The site examined on a Vibrio 6-phospho-beta-glucosidase posed a problem of mixed chemistry: acidic side chains lay among nonpolar ones, spread over helices, strands and loops. A binder had to cover the hydrophobic surface while accommodating neighbouring carboxylates, which are costly to strip of water. All structures and binding effects described here came from computation, and none from experiment.

Target sequence: MKMEHVYQLVDGIVFKGKLQKQVTLHPIDSVSYDLVEQLVEEQLQHIQNQADVVLVNDSHLQGLKGYMLLNESAASSISKIGDENVDLMFFDLCQLKISAQDWNVILTANLAIAEYYANQAAMLA

Starting nanobody (VHH) sequence: QLQLVESGGGLVQAGGSMRLSCAASRNIDNFVSGWHRQAPGKQRELVAKIYRTISSYADSVKGRFTISRDNTKNTVYLQMNSLKVEDTAVYYCAAHDRVTLEKYWGQGTQVTVSS

Predicted structure:
């Protein structure tokens, strides 16, 4: 059973004509995470195809992949902006003009939620 | 505004196959689409998602179900093979518009798998 994890934003997000200062997150499900992982791999391949010949080694690519997965999974964990149900990918968030501080709130919340449910799963073993 | 209409549900024997369709009232090329299901007394669960050429599946249906879409018909499909009694549920089509950030749902279609 999923719990709703409600967080207050500092600056807020303008969404559907209102300034929303509350978001609801849920733990990302395995279906959504697998899609996010495939999306990130496609984006990395696109970046690599556009890069200069000087670029990017395997260690850098793995670091970038980790960063992209973190952002995409956090976006996908948002279930509501204010009272409005959403289903987001990170690149969709560019339209919302979320502040860096508020994005850090969401990233931190997603990591805490992931840790909470990982601990619950370990306890059920 | 987008309308989603599911079809193709019904009664099928275990081991059988069935294809669900989700017809959209307009182009959904930029949408993230998916199928959810809800069995009696259970929470609604995400079964499969598709975006462009990438797709993903719940562990309980991997290898048996395939999500696909036909952009010329604005339709998303769920091909269900090797059906089991536990696949019995109301199946809902969902689509998320990446431009407006709105999410849309169909009204659902019943799938009943008998032993």
């Amino acid at each position: 059973m999923k719990m709703e994890h409600v967080y207050q934003l500092v600056d807020g997000i303008v969404f559907k004509g209102k300034l929303q200062k509350q978001v609801t997150l849920h733990p990302i499900d395995s279906v959504s995470y697998d899609l996010v992982e495939q999306l990130v791999e496609e984006q990395l391949q696109h970046i690599q195809n556009q890069a200069d010949v000087v670029l990017v080694n395997d260690s850098h690519l793995q670091g970038l992949k980790g960063y992209m997965l973190l952002n995409e999974s956090a976006a996908s964990s948002i279930s509501k902006i204010g009272d409005e149900n959403v289903d987001l990918m990170f690149f969709d968030l560019c339209q919302l003009k979320i502040s860096a501080q508020d994005w850090n709130v969401i990233l931190t919340a997603n990591l805490a939620i992931a840790e909470y449910y990982a601990n619950q799963a370990a306890m059920l073993a | 505004q987008l309308q989603l209409v599911e079809s193709g549900g019904g009664l099928v024997q275990a081991g059988g196959s069935m294809r669900l369709s989700c017809a959209a009232s307009r182009n959904i090329d930029n949408f993230v689409s998916g199928w959810h299901r809800q069995a009696p007394g259970k929470q609604r669960e995400l079964v499969a998602k598709i975006y462009r050429t990438i797709s993903s599946y719940a562990d309980s249906v991997k290898g048996r179900f395939t999500i696909s879409r036909d952009n010329t018909k604005n339709t998303v499909y769920l091909q269900m093979n090797s059906l089991k009694v536990e696949d019995t549920a109301v199946y809902y089509c969902a689509a998320h518009d990446r431009v407006t950030l709105e999410k849309y749902w169909g009204q659902g279609t019943q799938v009943t798998v008998s032993s």

Residues were numbered sequentially along each chain, not by an antibody scheme. At the start, the binder's CDR2 loop mainly faced the target helix running from Val31 to Glu42, and its CDR3 loop faced target Phe15 and the stretch from Asp87 to Leu96. Every substitution was made in the binder, and each candidate was compared with its parent, the best design up to that point.

## Candidate 1

Lys49Val replaced a CDR2 lysine that hydrogen-bonded to target Ser32, lay against Leu35 and formed a salt bridge with Asp87. Introducing it was predicted to lower binding sharply. Valine retained only the contact with target Leu35, and the salt bridge between binder Arg52 and target Glu42 also disappeared. A short hydrocarbon probably could not stand in for an amine that reached polar partners.

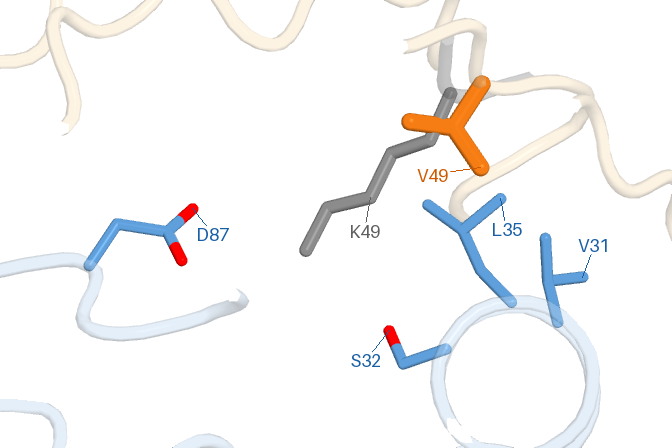
Lys49Val is shown beside target Val31, Ser32, Leu35 and Asp87, with the old side chain gray, the new one orange and target residues blue. Dashes in these pictures mark polar contacts in a single prediction; the text goes by what most predictions agree on, which may be fewer bonds.

## Candidate 2

Ala58Tyr, Arg98Tyr and Leu101Tyr were combined. In the parent, Ala58 grazed target Val31, while in CDR3, Arg98 engaged target Met89, Asp92 and Gln95, and Leu101 nestled among target Phe15, Leu88, Asp92 and Leu96. The computed verdict was that binding worsened. The binder docked differently, with Tyr98 against target Leu39, Gln43 and Met89, Tyr101 against target Phe91, and Tyr58 lacking a stable partner. The added rings may have fitted the original arrangement poorly.

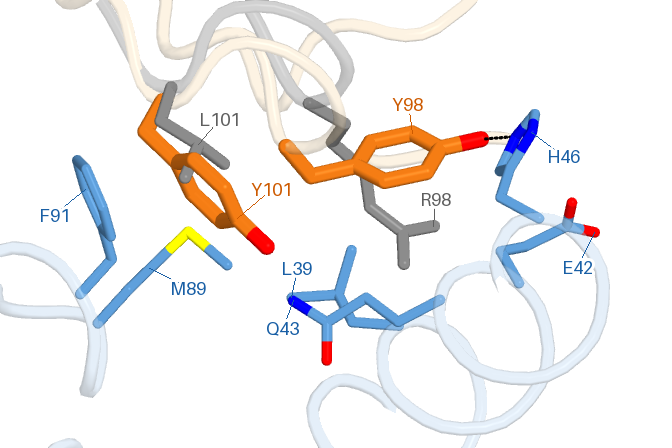
Arg98Tyr and Leu101Tyr are shown near target Leu39, Gln43, Met89 and Phe91, with the parent superimposed on the new pose.

## Candidate 3

Arg98Tyr alone replaced the arginine that rested on target Met89, paired with Asp92 and made a backbone hydrogen bond to Gln95. Following this substitution, the binder was predicted to bind more weakly. Tyrosine lay against target Phe91 and Asp92 without a salt bridge, and binder Leu101 lost target Leu88. Arginine's combination of reach, charge and packing probably suited this position better.

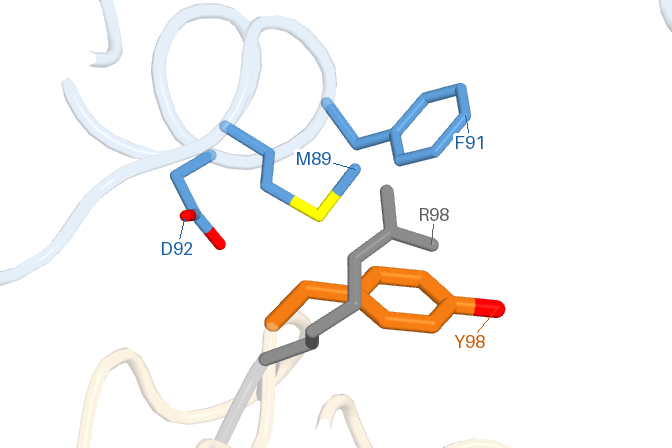
Arg98Tyr is shown with target Met89, Phe91 and Asp92.

## Candidate 4

Ser56Lys altered a CDR2 serine that hydrogen-bonded to the backbone of target Val31 and sat against Val31, Asp34 and Leu35. Introducing lysine was expected to reduce binding greatly. No reliable complex emerged. The serine's close approach to the helix suggested that a long side chain had no room, despite the acid nearby.

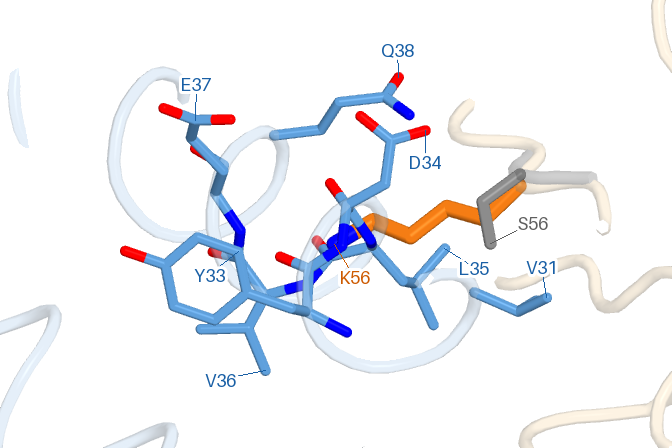
Ser56Lys is overlaid on the parent's pose beside target Val31, Asp34, Leu35 and Gln38.

## Candidate 5

Arg52Asn, Arg98Thr and Leu101Asp replaced the arginines paired with target Glu42 and Asp92, respectively, and the leucine beside target Phe15 and Leu88. The modelled verdict was much poorer binding. The binder could not be placed with confidence. Removing positive charges from an acidic site and putting a carboxylate into a largely nonpolar patch were both plausible causes.

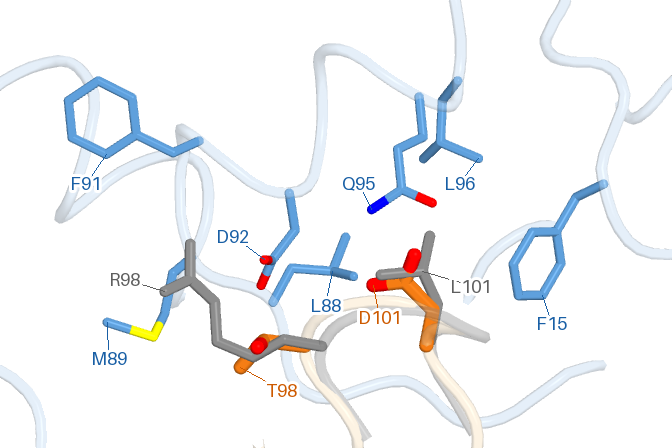
Leu101Asp and Arg98Thr are overlaid on the parent's pose near target Phe15, Leu88, Met89, Asp92 and Leu96.

## Candidate 6

This candidate carried Thr53Leu, Ile54Asp and Arg98Lys. The parent's Thr53 hydrogen-bonded to target Glu42, Ile54 covered target Leu35, Gln38 and Leu39, and Arg98 paired with target Asp92. After these substitutions, predicted binding was weaker. Leu53 found no lasting contact, Asp54 lay near the like charge of target Glu42, and Lys98 turned to the backbone of target Phe90. Binder Arg52 also lost its salt bridge. Repulsion at the helix may have contributed, although it was not tested separately.

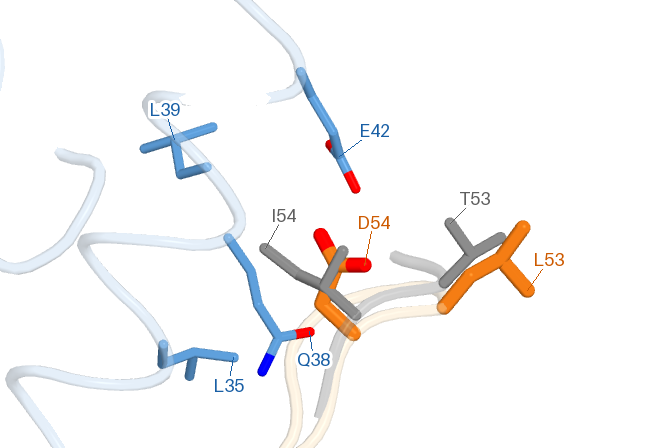
Ile54Asp and Thr53Leu are shown with target Leu35, Gln38, Leu39 and Glu42.

## Candidate 7

His96Asp changed a CDR3 histidine that touched target Asp87 and hydrogen-bonded to its backbone. Introducing aspartate was predicted to raise binding, and this candidate became the parent. Asp96 sat close to target Asp87, normally an unfavourable pairing, while binder Arg98 gained a hydrogen bond to that residue's backbone and lost the one to target Gln95. A smaller residue may have let the loop settle differently, but the contacts did not clearly explain the gain.

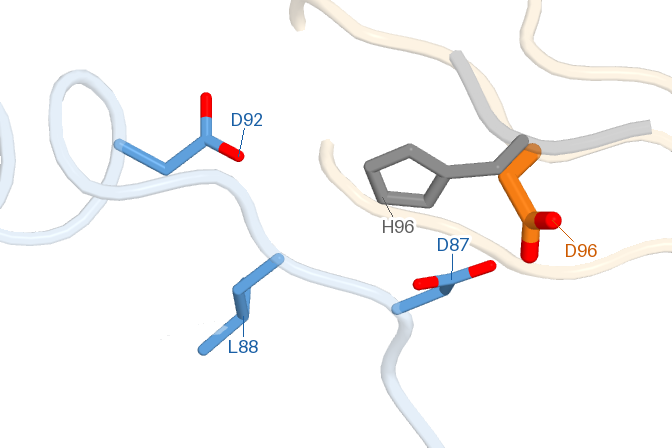
His96Asp is shown with target Asp87, Leu88 and Asp92.

## Candidate 8

Val32Tyr was paired with Ile54Pro. Binder Val32, in CDR1, only brushed target Met89, whereas Ile54 lay along target Leu35, Gln38, Leu39 and Glu42. The computed verdict was a decline in binding. Tyr32 reached target Leu35, Asp87 and Met89, and Pro54 kept the isoleucine's partners, so lost contacts were not the explanation. Proline may have strained the loop, or tyrosine may have crowded the interface.

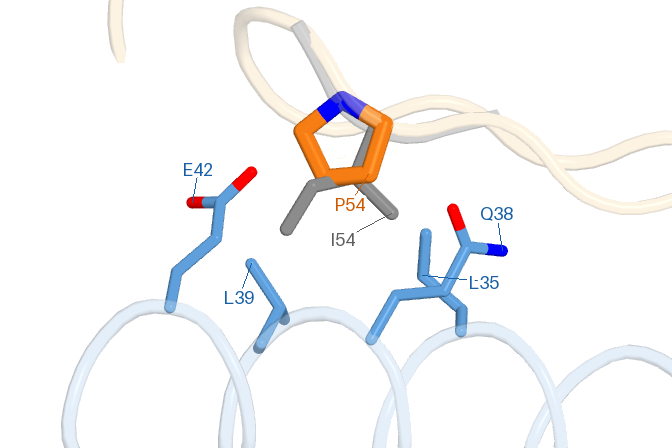
Ile54Pro is shown against target Leu35, Gln38, Leu39 and Glu42.

## Candidate 9

Lys49Glu and Thr100Ser changed the lysine linking target Ser32 and Asp87 and a CDR3 threonine that skimmed target Phe15 and Lys16. Following these substitutions, the binder was expected to bind far more weakly. No dependable binding geometry was found. The charge reversal beside target Asp87 was the likelier cause, given the threonine's marginal role.

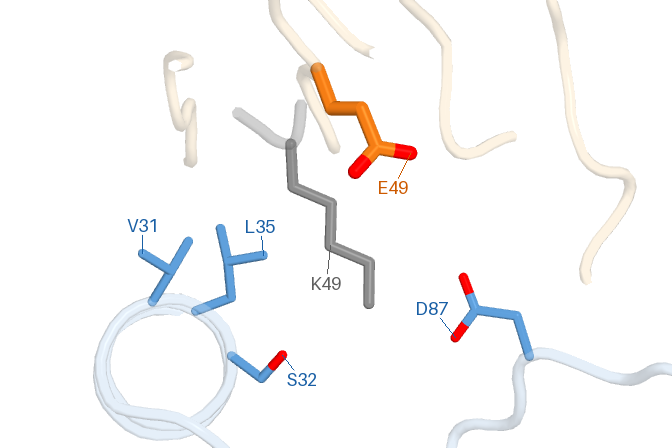
Lys49Glu is shown with target Val31, Ser32, Leu35 and Asp87.

## Candidate 10

Lys49Arg and Asp96Arg both altered neighbours of target Asp87, the first salt-bridged to it and the second resting against it. Introducing the pair was predicted to lower binding severely. The binder's placement became uncertain. Although their charge complemented the aspartate, two bulky guanidinium groups may have exceeded the available space.

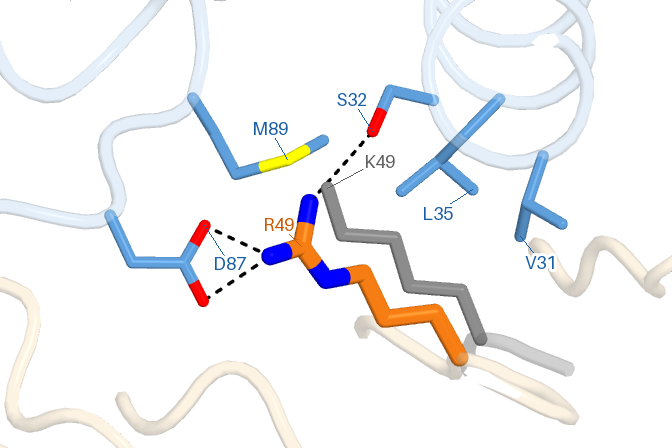
Lys49Arg is shown with target Ser32, Leu35, Asp87 and Met89.

## Candidate 11

Ser56Lys was made in the Asp96 parent, where the serine still bonded to the backbone of target Val31 and touched Asp34 and Leu35. The modelled verdict was a large loss of binding. As in candidate 4, no trustworthy complex was obtained, consistent with a lack of space that the CDR3 change had not relieved.

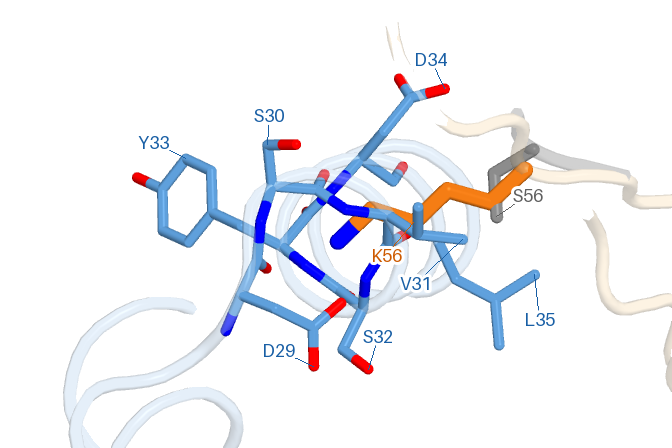
Ser56Lys is superimposed on the parent's pose near target Asp29, Val31, Asp34 and Leu35.

## Candidate 12

Lys103Tyr replaced a CDR3 lysine that, in this parent, made only glancing contact with target Asn85 and Asp87. With this substitution, the binder was predicted to bind about as strongly as before, and the parent was retained. The ring settled against target Asp87, apparently adding little on its own.

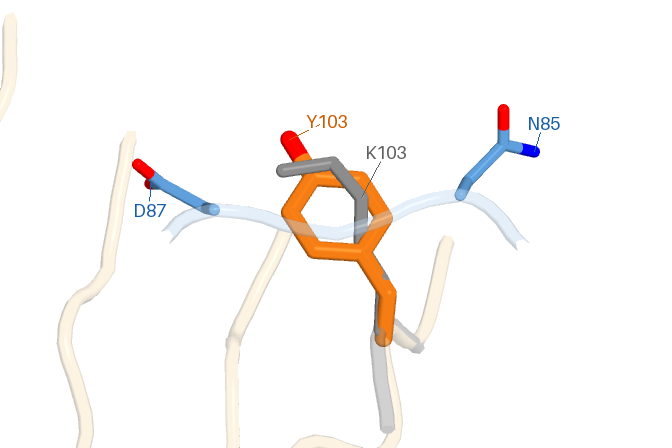
Lys103Tyr is shown with target Asn85 and Asp87.

## Candidate 13

Thr53Gly, Tyr57Asn and Lys103Arg changed the threonine bonded to target Glu42, a tyrosine at the fringe of target Val31 and Asp34, and the lysine near target Asn85 and Asp87. Introducing them was expected to leave binding essentially intact, and they were not carried forward. None of the new residues engaged the target firmly. Binder Arg98 lost its salt bridge to target Asp92, but fresh packing, including binder Val32 on target Met89 and binder Tyr51 on target Leu39 and Phe90, may have compensated.

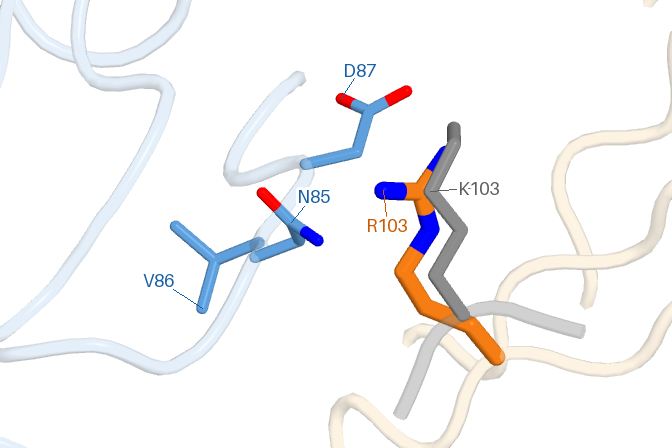
Lys103Arg is shown with target Asn85, Val86 and Asp87.

## Candidate 14

Ser56Ala, Glu102Asp and Lys103Tyr replaced the serine bonded to target Val31, a CDR3 glutamate salt-bridged to target Lys16, and the lysine loosely adjoining target Asn85 and Asp87. The computed verdict was improved binding, and this candidate became the parent. Ala56 stayed against target Val31, Asp34 and Leu35 without the hydrogen bond, suggesting that small size mattered more than the hydroxyl. Asp102 kept the salt bridge, and Tyr103 covered target Asn85 and Asp87.

Binder Thr100 also gained a backbone hydrogen bond to target Lys16, perhaps because the shorter acid drew the loop closer, and the charges of binder Asp96 and target Asp87 were no longer close. Lys103Tyr had been neutral alone, so the gain probably required at least one of its companions.

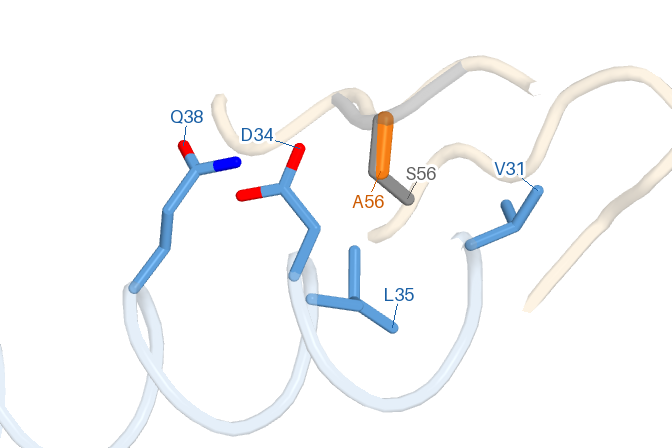
Ser56Ala is shown with target Val31, Asp34, Leu35 and Gln38.

## Candidate 15

Tyr51Ala and Asp102Asn replaced a CDR2 ring lying on target Met89 and the acid paired with target Lys16. Following these substitutions, predicted binding was far weaker. Ala51 scarcely reached target Leu35 and Met89, and Asn102 held target Lys16 by a hydrogen bond only. Hydrogen bonds from binder Arg98 to target Asp87 and from binder Thr100 to target Lys16 also vanished. Lost packing, lost charge pairing or both could have been responsible.

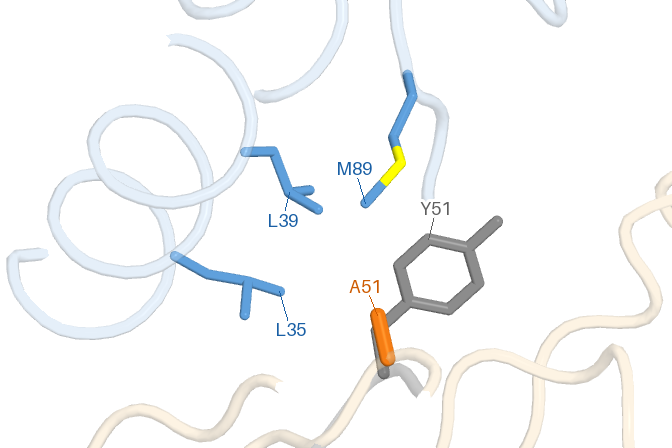
Tyr51Ala is shown with target Leu35, Leu39 and Met89.

## Candidate 16

Ile54Leu and Asp96Asn changed the isoleucine then touching target Leu35 and Gln38 and the aspartate against target Asp87. Introducing both was predicted to raise binding, and this candidate became the parent. Leu54 lay on target Gln38 and Leu39, Asn96 stayed against target Asp87, and binder framework residue Gln43 gained contact with target Met1. The amide plausibly kept aspartate's compact shape without its charge, although the leucine could equally have supplied the benefit.

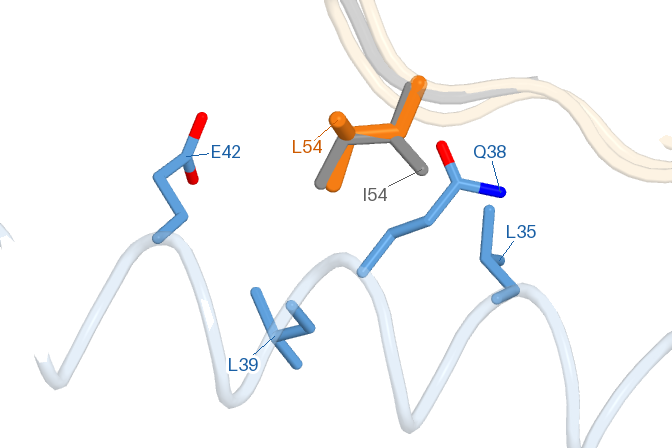
Ile54Leu is shown with target Leu35, Gln38, Leu39 and Glu42.

## Candidate 17

Arg98Tyr and Tyr103Phe replaced the arginine engaging target Met89 and Asp92 and the tyrosine lying along target Asn85, Val86 and Asp87. The modelled verdict was greatly worsened binding. Phe103 kept the same partners, but Tyr98 hardly reached the target, and hydrogen bonds to target Lys2 and Lys16 were lost. Candidate 3 pointed to Arg98Tyr as the likelier cause, though a role for the missing hydroxyl was not excluded.

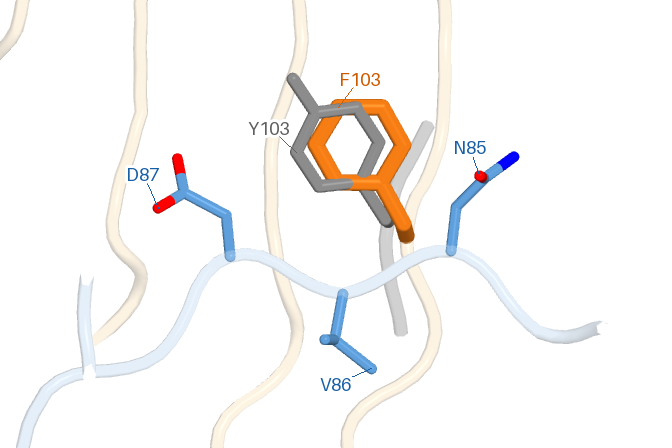
Tyr103Phe is shown with target Asn85, Val86 and Asp87.

## The resulting design

Candidate 16 was the best design overall, with a confidently modelled interface and predicted binding far better than at the start. It differed from the starting nanobody by Ile54Leu, Ser56Ala, His96Asn, Glu102Asp and Lys103Tyr.

Final sequence: QLQLVESGGGLVQAGGSMRLSCAASRNIDNFVSGWHRQAPGKQRELVAKIYRTLSAYADSVKGRFTISRDNTKNTVYLQMNSLKVEDTAVYYCAANDRVTLDYYWGQGTQVTVSS

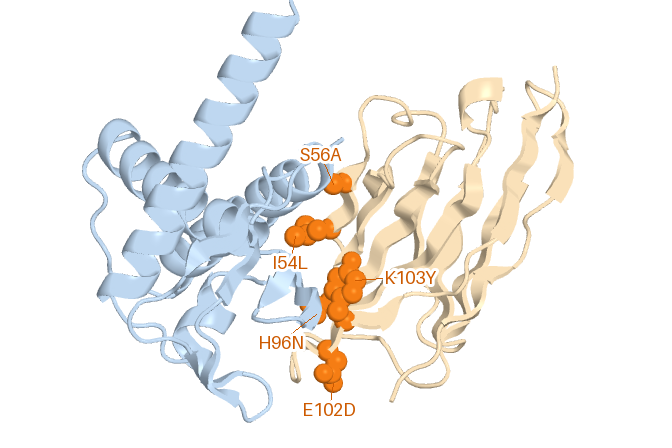
The final complex is shown with the target pale blue, the binder pale orange and side chains that differ from the start as orange spheres.

In the binder's CDR2, the predictions favoured Lys49 between target Ser32 and Asp87, with Arg52 facing target Glu42. Packing came from an aromatic ring at binder position 51 against target Leu39 and Met89, a branched aliphatic residue at position 54 along the helix, and a small residue at position 56 beside target Val31.

In CDR3, they favoured a compact asparagine or aspartate at position 96, arginine at 98 beside target Met89 and Asp92, leucine at 101 against target Phe15 and Leu88, and an acid at 102 for target Lys16. Binder positions 53, 57 and 103 appeared more tolerant.

The clearest choices to avoid in the binder were valine at 49, lysine at 56 and tyrosine at 98, each of which lowered predicted binding alone. Combined substitutions argued less directly against acids at 49, 54 or 101, proline at 54, arginines at both 49 and 96, and removing the ring at 51 together with the charge at 102.